# Fitting a minibinder to a Bacillota acetyltransferase

How does a helix bind a surface that is both greasy and acidic? At this site on an acetyltransferase from Bacillota, hydrophobic side chains lie among glutamates. Covering the former releases water favorably, but burying the latter costs energy unless they find polar partners.

The target sequence: MGINDEREIKLTTDRLILREFNENDFVAVHAYASDIENIKYMIWGPNSEDDTVEFLVECIENANKNPRKQYDFAVTLKDTGNVIGGCGIYLNDTLDEAMLGWVLHKNYWKKGYMTEVGKELVRFAFEELKLHRLYATCDAENYGSYRVMENIGMRREGHAIKNRKVVGYKDEYHDELFYGILKEEWNEKQNK

The starting 93-residue minibinder: MDEELKRGFLESLGELALYDPELAEELIRYLIEIGALTEEDYEEMLRYIEEFRREAGGRHKEPEAEEEREKIKNIVLIFFVLLERAHRRAQEQ

Backbone model:
Amino acid sequence: MGINDEREIKLTTDRLILREFNENDFVAVHAYASDIENIKYMIWGPNSEDDTVEFLVECIENANKNPRKQYDFAVTLKDTGNVIGGCGIYLNDTLDEAMLGWVLHKNYWKKGYMTEVGKELVRFAFEELKLHRLYATCDAENYGSYRVMENIGMRREGHAIKNRKVVGYKDEYHDELFYGILKEEWNEKQNK
Amino acid sequence: MDEELKRGFLESLGELALYDPELAEELIRYLIEIGALTEEDYEEMLRYIEEFRREAGGRHKEPEAEEEREKIKNIVLIFFVLLERAHRRAQEQ
Repeated sequence: MGINDEREIKLTTDRLILREFNENDFVAVHAYASDIENIKYMIWGPNSEDDTVEFLVECIENANKNPRKQYDFAVTLKDTGNVIGGCGIYLNDTLDEAMLGWVLHKNYWKKGYMTEVGKELVRFAFEELKLHRLYATCDAENYGSYRVMENIGMRREGHAIKNRKVVGYKDEYHDELFYGILKEEWNEKQNK
Repeated sequence: MDEELKRGFLESLGELALYDPELAEELIRYLIEIGALTEEDYEEMLRYIEEFRREAGGRHKEPEAEEEREKIKNIVLIFFVLLERAHRRAQEQ
């Protein structure tokens, strides 16, 4: 199979284009991924330059796998093309369920962008990837993230007590919230 | 071989060579040694170096040198790893 970019995935929302990462995204990705304040509730980072190189290599390589199990997209502003974050869909081995994830540069928080990203990921996962179920998790203190999960139609399914450490609070254990949504639940909302 | 990936590498390497010619040489020579690239590709890199030199005009060589050097180096490394891995997969088939 040739590596031809003519048929790359590009998802469009009101204000955003979600597109495949490429080699020139290094500076924008590193800006948020190396900033501990930006990623304080994550279990990864802060990125060294080598970490960001490896991330982009993996995103580019995964885009060419068949079957594709990992979808990572650059979140870009439609009017400028600027990369303001990343998002993804991470399939299980049976290709019928996926975890959703997202991160935005902190300057773009509280503008509805993450909800806009999440809604388009859900649509793509159910309509085009034909998945049965989606889920997402976040730190219980990450109010922005679980509000997005609720706003895109996910239901809270679990609360794990002190089950992980996050980057911004590495001397303490934090709780994790679990959210899910089924294809039939989403279909009911699309029908009215 | 993905020609678009190769072109991207050689072009970015030509830019890196203005800032760090020793690293640029090391990276392309390694890929030639393992058979991923050829001496013709080395000559193409030299053509990109000349194009960047002409486009710069010679006035403001590396004005924010260290920051710009690090940007281009990391882009080059992404291409390098992609090319090396693509070659390795082709050899394993």

Every structure and binding effect described here is predicted by computation rather than measured. The binder meets the target through its fourth helix. Each design makes substitutions in the best sequence so far, called the template, and is compared with it. Substitutions always refer to the binder.

## N74->R

Binder N74, in helix 4, rests against target F26, E49 and V53 and hydrogen-bonds to E49. Is it true that N74->R makes binding less tight?

Yes, predicted binding is weaker, and the starting sequence remains the template. R74 forms a salt bridge with E49 but leaves V53, and binder I78 loses target F26 and V57. The charge pair apparently cannot repay the lost packing.

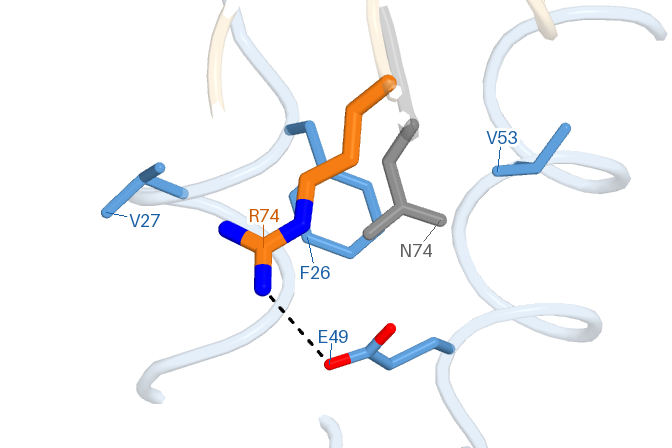
N74->R, with the old side chain gray, the new one orange, and target F26, V27, E49 and V53 blue. These views use one predicted model apiece and draw its polar contacts as dashes; the text counts only contacts that most of the models share.

## K71->T, N74->Y and F79->Y

Along helix 4, K71 touches target V27, N74 meets target F26, E49 and V53, and F79 lies against target E23. If only improvements are worth keeping, do K71->T, N74->Y and F79->Y together qualify?

They qualify: predicted binding rises, and this becomes the template. The new residues keep the same neighbors, although the hydrogen bond to E49 disappears. The Y74 ring may cover its patch more fully, but this design cannot apportion the credit.

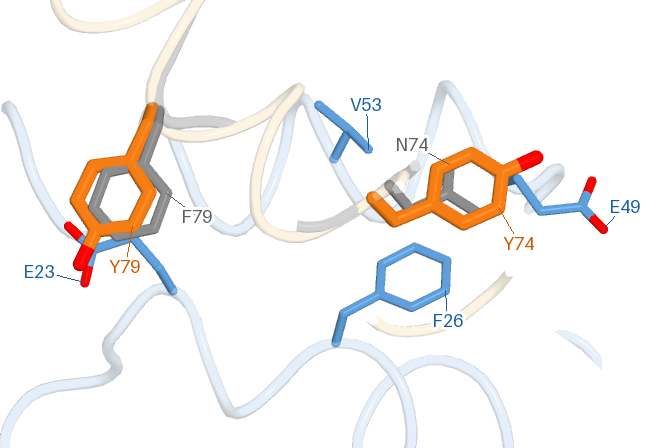
N74->Y and F79->Y beside target E23, F26, E49 and V53.

## G8->H and Q91->R

Neither G8 in helix 1 nor Q91 in helix 4 has a lasting contact with the target. Do G8->H and Q91->R enhance binding?

Yes, modelled binding improves, and both are carried forward. Neither new residue settles against the target. Elsewhere, binder Y79 gains a hydrogen bond to target E23, while binder T71 leaves target V27. The effect may be indirect, through helix stability or overall charge.

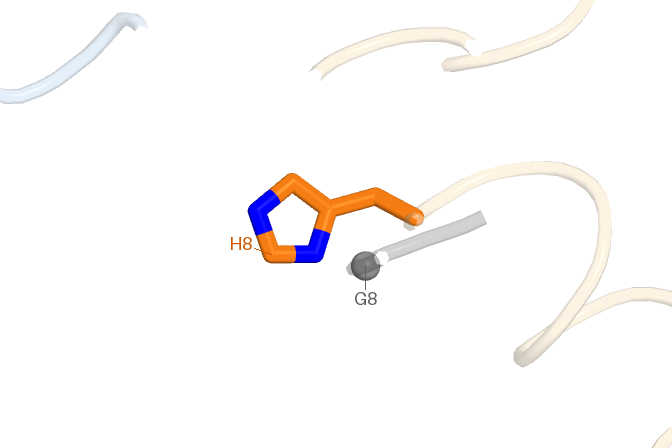
G8->H, with no target residue near enough to draw.

## Y74->M, I75->N and V81->F

In helix 4, Y74 now covers target F26 and E49, I75 touches target E23, and V81 meets target V57. Is binding preserved with Y74->M, I75->N and V81->F?

No, predicted binding is greatly reduced. M74 keeps the same partners, N75 trades E23 for a hydrogen bond to target N24, and F81 adds target V53. Binder E70 also comes close to the like-charged E49. Losing the ring at 74 or crowding position 81 could be responsible.

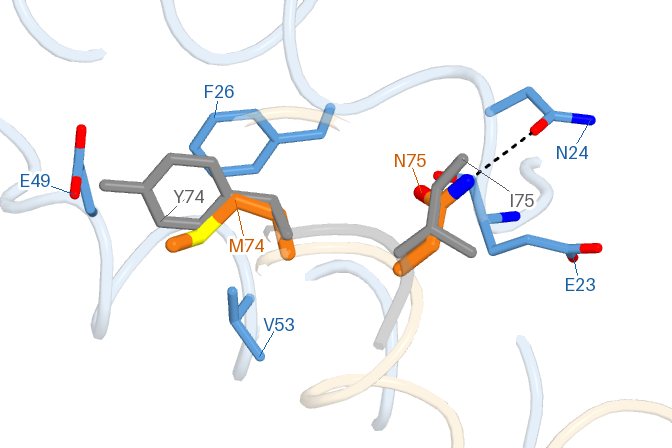
Y74->M and I75->N with target E23, N24, F26, E49 and V53.

## Y74->L, I78->D and L82->Y

Y74 lies on target F26 and E49. Further along helix 4, I78 nestles among target E23, V53, L56 and V57, and L82 against target V57, I60 and E61. With Y74->L, I78->D and L82->Y, does the binder hold on as well as before?

No, it is predicted to hold far less well. No reliable bound arrangement emerges, so the new contacts are unknown. Aspartate in a greasy hollow beside a glutamate is a plausible culprit, though all three substitutions may contribute.

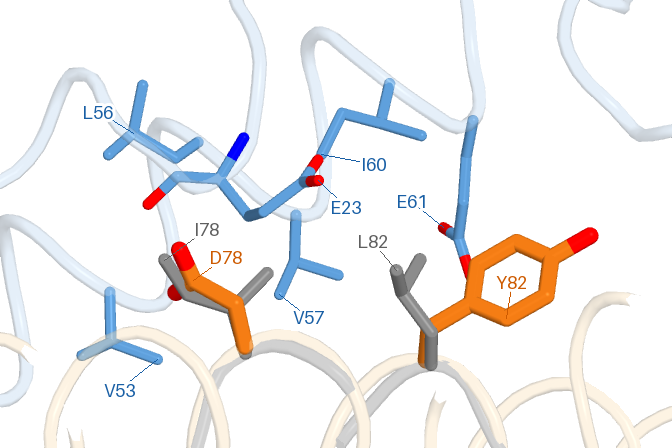
I78->D and L82->Y laid onto the template's pose, with target E23, V53, L56, V57, I60 and E61.

## R85->N

R85, late in helix 4, leans on target V57 and forms a salt bridge with target E61. Does R85->N leave binding unchanged?

Yes, computed binding is about the same, and the template keeps arginine. N85 hydrogen-bonds to E61, which suggests that a neutral polar partner can stand in for a charged one here.

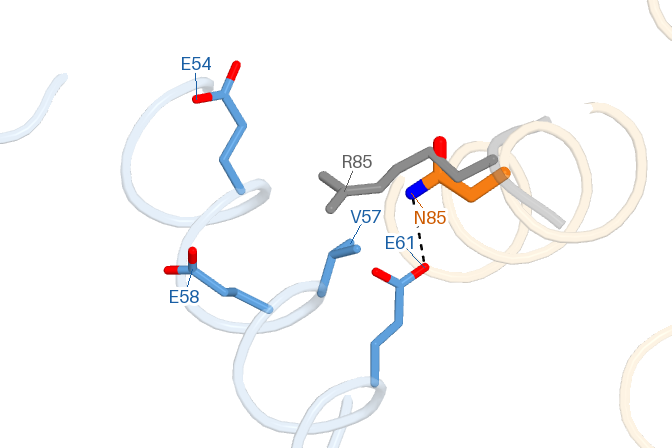
R85->N near target E54, V57, E58 and E61.

## Y74->L

The binder's Y74 ring sits against target F26 and E49. True or false: Y74->L alone binds less tightly than the template?

True, and the predicted loss is large. L74 still touches both residues, while binder E70 ends up near E49. A branched side chain probably cannot match the ring's broad face, and repulsion between the glutamates may add to the cost.

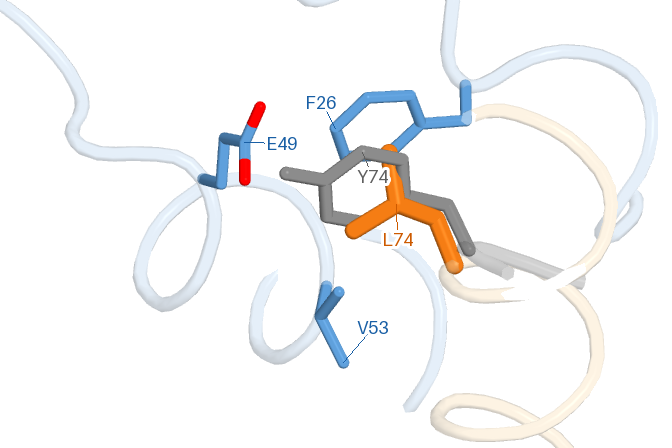
Y74->L against target F26, E49 and V53.

## L82->V

Binder L82 spans target V57, I60 and E61. On a budget that covers only better binders, does L82->V make the cut?

It does not; predicted binding falls sharply. V82 reaches only V57, and binder R85 loses its own contact with that residue. Valine is one carbon smaller and seems too short to cover this patch.

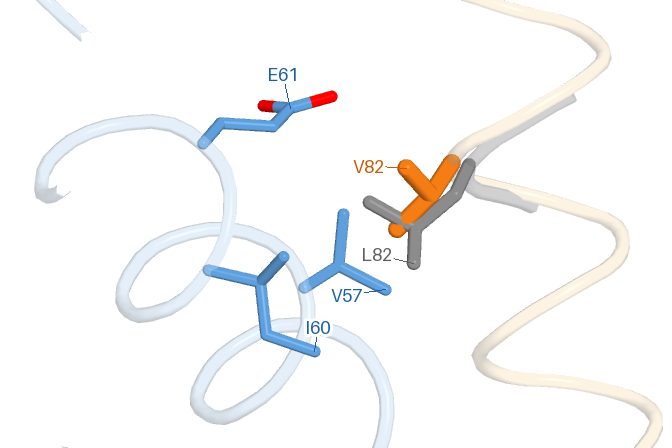
L82->V facing target V57, I60 and E61.

## V81->L

Binder V81 rests on target V57. Does V81->L enhance binding?

No, it reduces modelled binding. L81 still meets V57, and binder T71 and Y74 even regain target V27 and V53, respectively. The contacts do not explain the decline.

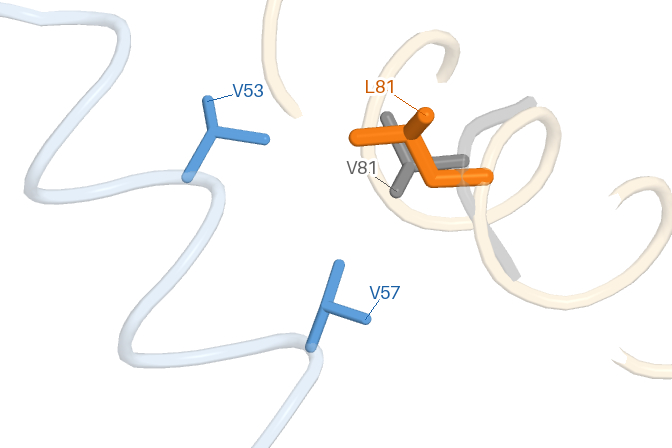
V81->L beside target V53 and V57.

## Y74->I and Y79->R

Y74 touches target F26 and E49, while Y79 lies against target E23 and hydrogen-bonds to it. Does binding survive Y74->I and Y79->R intact?

No, it is predicted to weaken. I74 keeps only F26, and R79 stays against E23, forming a salt bridge. Reduced coverage at 74 may outweigh any benefit from the charge pair, but the effects are not separated.

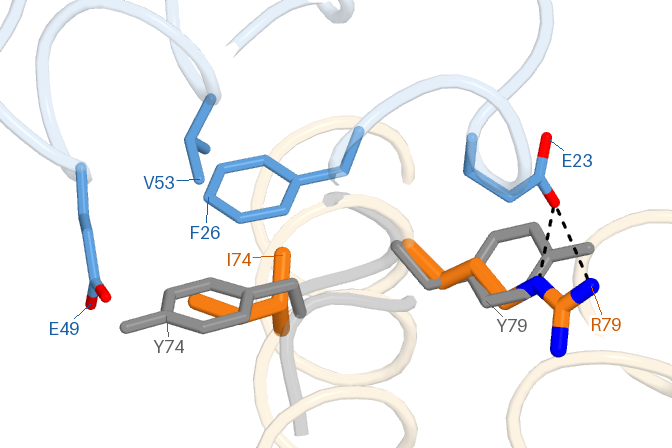
Y74->I and Y79->R with target E23, F26, E49 and V53.

## Y74->A and L82->V

Y74 covers target F26 and E49, and L82, two turns away, covers target V57, I60 and E61. Is the binder's grip as good after Y74->A and L82->V?

No, the predicted grip is much poorer, and the binder cannot be placed on the target with confidence. L82->V is already costly alone, and trimming Y74 to a methyl group probably removes another support.

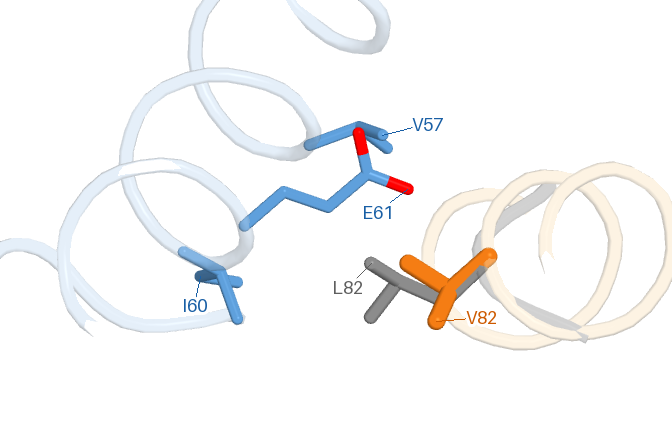
L82->V superimposed on the template's pose, with target V57, I60 and E61.

## R85->A

Binder R85 lies across target V57 and pairs with the charge of target E61. Is binding the same after R85->A?

No, computed binding goes down. A85 only grazes E61, although binder T71 picks up target V27 and binder I75 picks up target N24. Since asparagine is tolerated, the likely loss is a polar partner for E61.

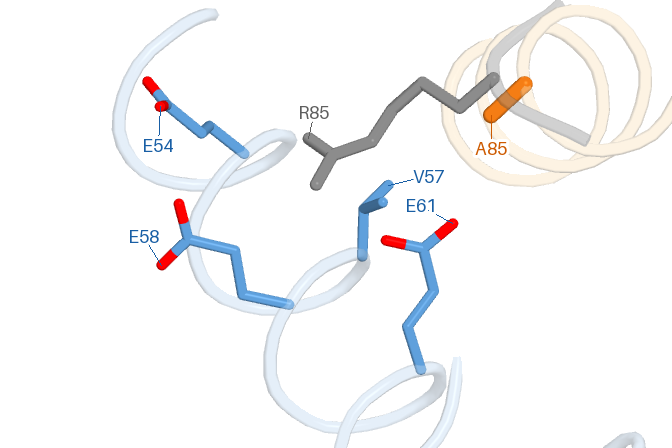
R85->A near target E54, V57, E58 and E61.

## E4->V

E4, in the binder's first helix, has no consistent target partner. Is it true that E4->V loosens binding?

No, predicted binding is roughly equal, and the template stands. V4 finds no regular partner either, which probably explains why removing the charge matters little.

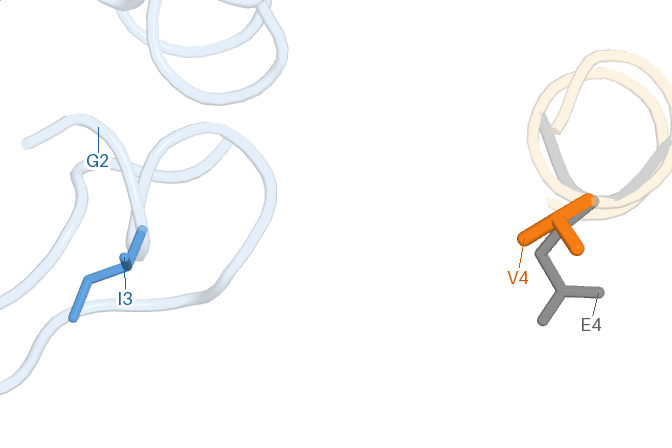
E4->V with target G2 and I3.

## I78->L, L82->Y and R85->K

I78 sits among target E23, V53, L56 and V57, L82 meets target V57, I60 and E61, and R85 touches V57 while bridging to E61. If only gains count, do I78->L, L82->Y and R85->K earn a place?

They do not; expected binding drops steeply, and no dependable complex is found. Both designs containing L82->Y behave this way, hinting that the ring is too bulky, but both also replace I78, so the cause stays open.

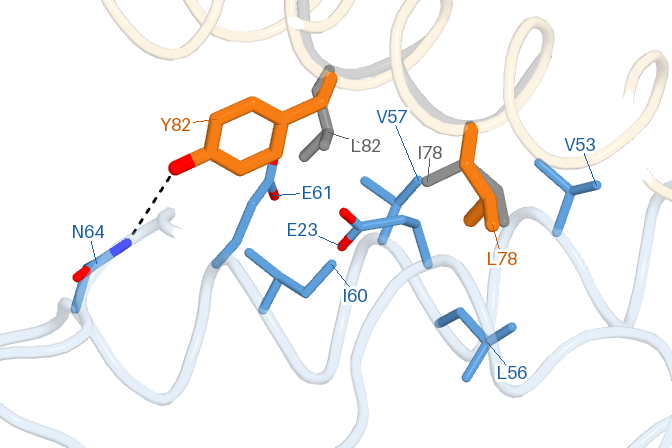
I78->L and L82->Y with target E23, V53, L56, V57, I60, E61 and N64.

## Y74->P, I75->T and Y79->Q

Y74 contacts target F26 and E49, while I75 and Y79 both touch target E23, with Y79 also hydrogen-bonding to it. Do Y74->P, I75->T and Y79->Q strengthen binding?

No, they lower predicted binding. P74 retains only F26. T75 and Q79 both touch and hydrogen-bond to E23, with T75 reaching its backbone. Proline covers less surface and tends to disturb helices, making it the likeliest liability.

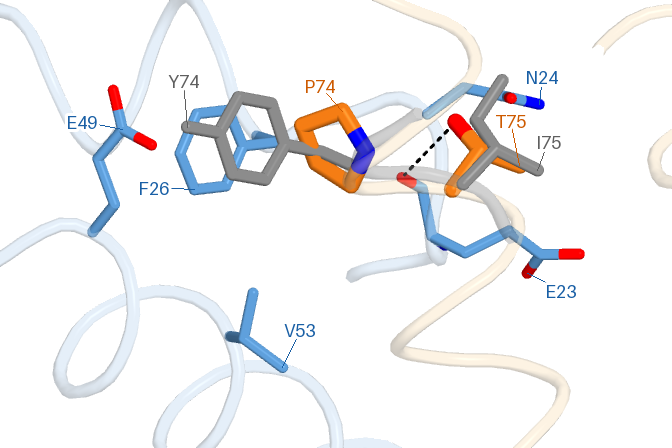
I75->T and Y74->P beside target E23, N24, F26, E49 and V53.

## E4->D

Binder E4, in helix 1, makes no persistent contact with the target. Is binding preserved with E4->D?

Yes, it is essentially preserved in the prediction, and the template keeps E4. The shorter acid also lacks a stable target contact, so side-chain length seems unimportant here.

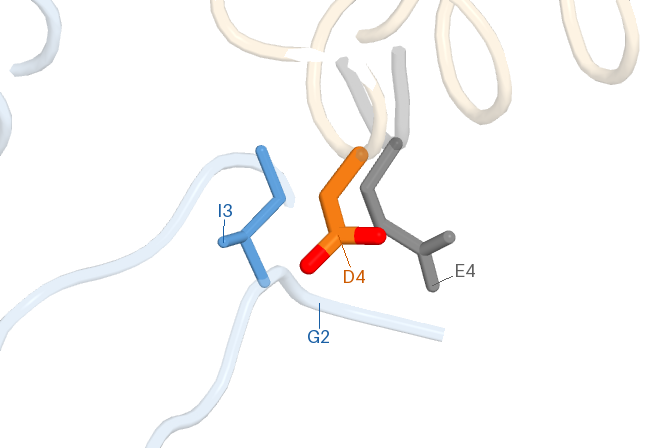
E4->D with target G2 and I3.

## I75->R

I75, in helix 4, lies against target E23. Does the I75->R design hold onto the target as well as the template does?

Yes, it is predicted to hold even better, and it becomes the template. R75 stays against E23 and adds a hydrogen bond to target N24, while binder E67 meets target V27 and binder Y74 regains target V53. Arginine's long stem probably preserves the packing while its polar tip engages the loop.

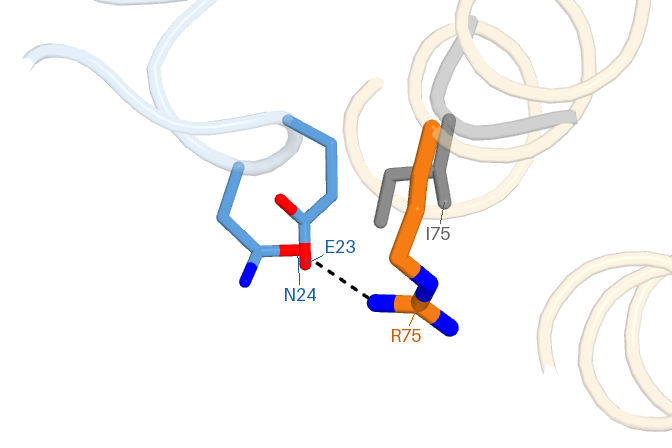
I75->R beside target E23 and N24.

## Which design comes out best?

The best design combines G8->H, K71->T, N74->Y, I75->R, F79->Y and Q91->R. It is predicted to bind far better than the start, and its interface is modelled with confidence.

Its sequence: MDEELKRHFLESLGELALYDPELAEELIRYLIEIGALTEEDYEEMLRYIEEFRREAGGRHKEPEAEEERETIKYRVLIYFVLLERAHRRAREQ

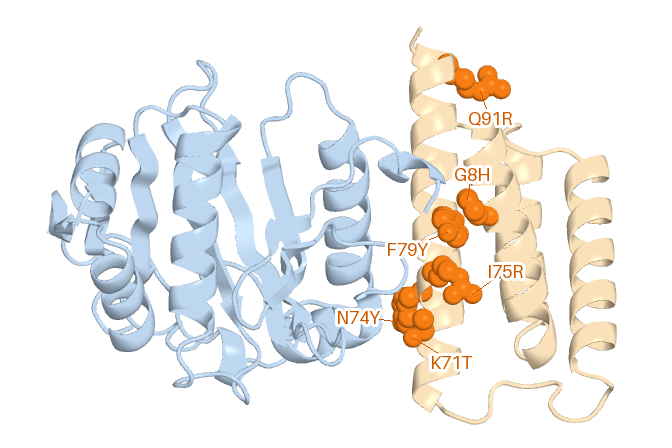
The final complex, with the target pale blue, the binder pale orange, and side chains that differ from the start as orange spheres.

## What does this target want from a binder?

The predictions favor a helix with a closely fitted hydrophobic stripe at binder positions 74, 78, 81 and 82. The clearest preferences are tyrosine at 74, over target F26, E49 and V53, and leucine at 82, reaching target V57, I60 and E61. Valine suits 81 better than leucine does. Isoleucine at 78 fills the center, although it is never tested alone.

Around that stripe, the predictions favor hydrogen-bond donors: arginine at 75 for target N24, and arginine or asparagine at 85 for target E61. Binder Y79 with target E23 and binder R89 with target E61 fit this pattern, though their separate contributions are unknown. Binder position 4 tolerates both substitutions tried.

The changes to avoid, by these predictions, are removing the ring at 74, shortening 82, enlarging 81 and stripping the polar group from 85. An acid at 78 and a bulky ring at 82 are also suspect, and a new salt bridge appears to be a poor trade when it comes with lost packing.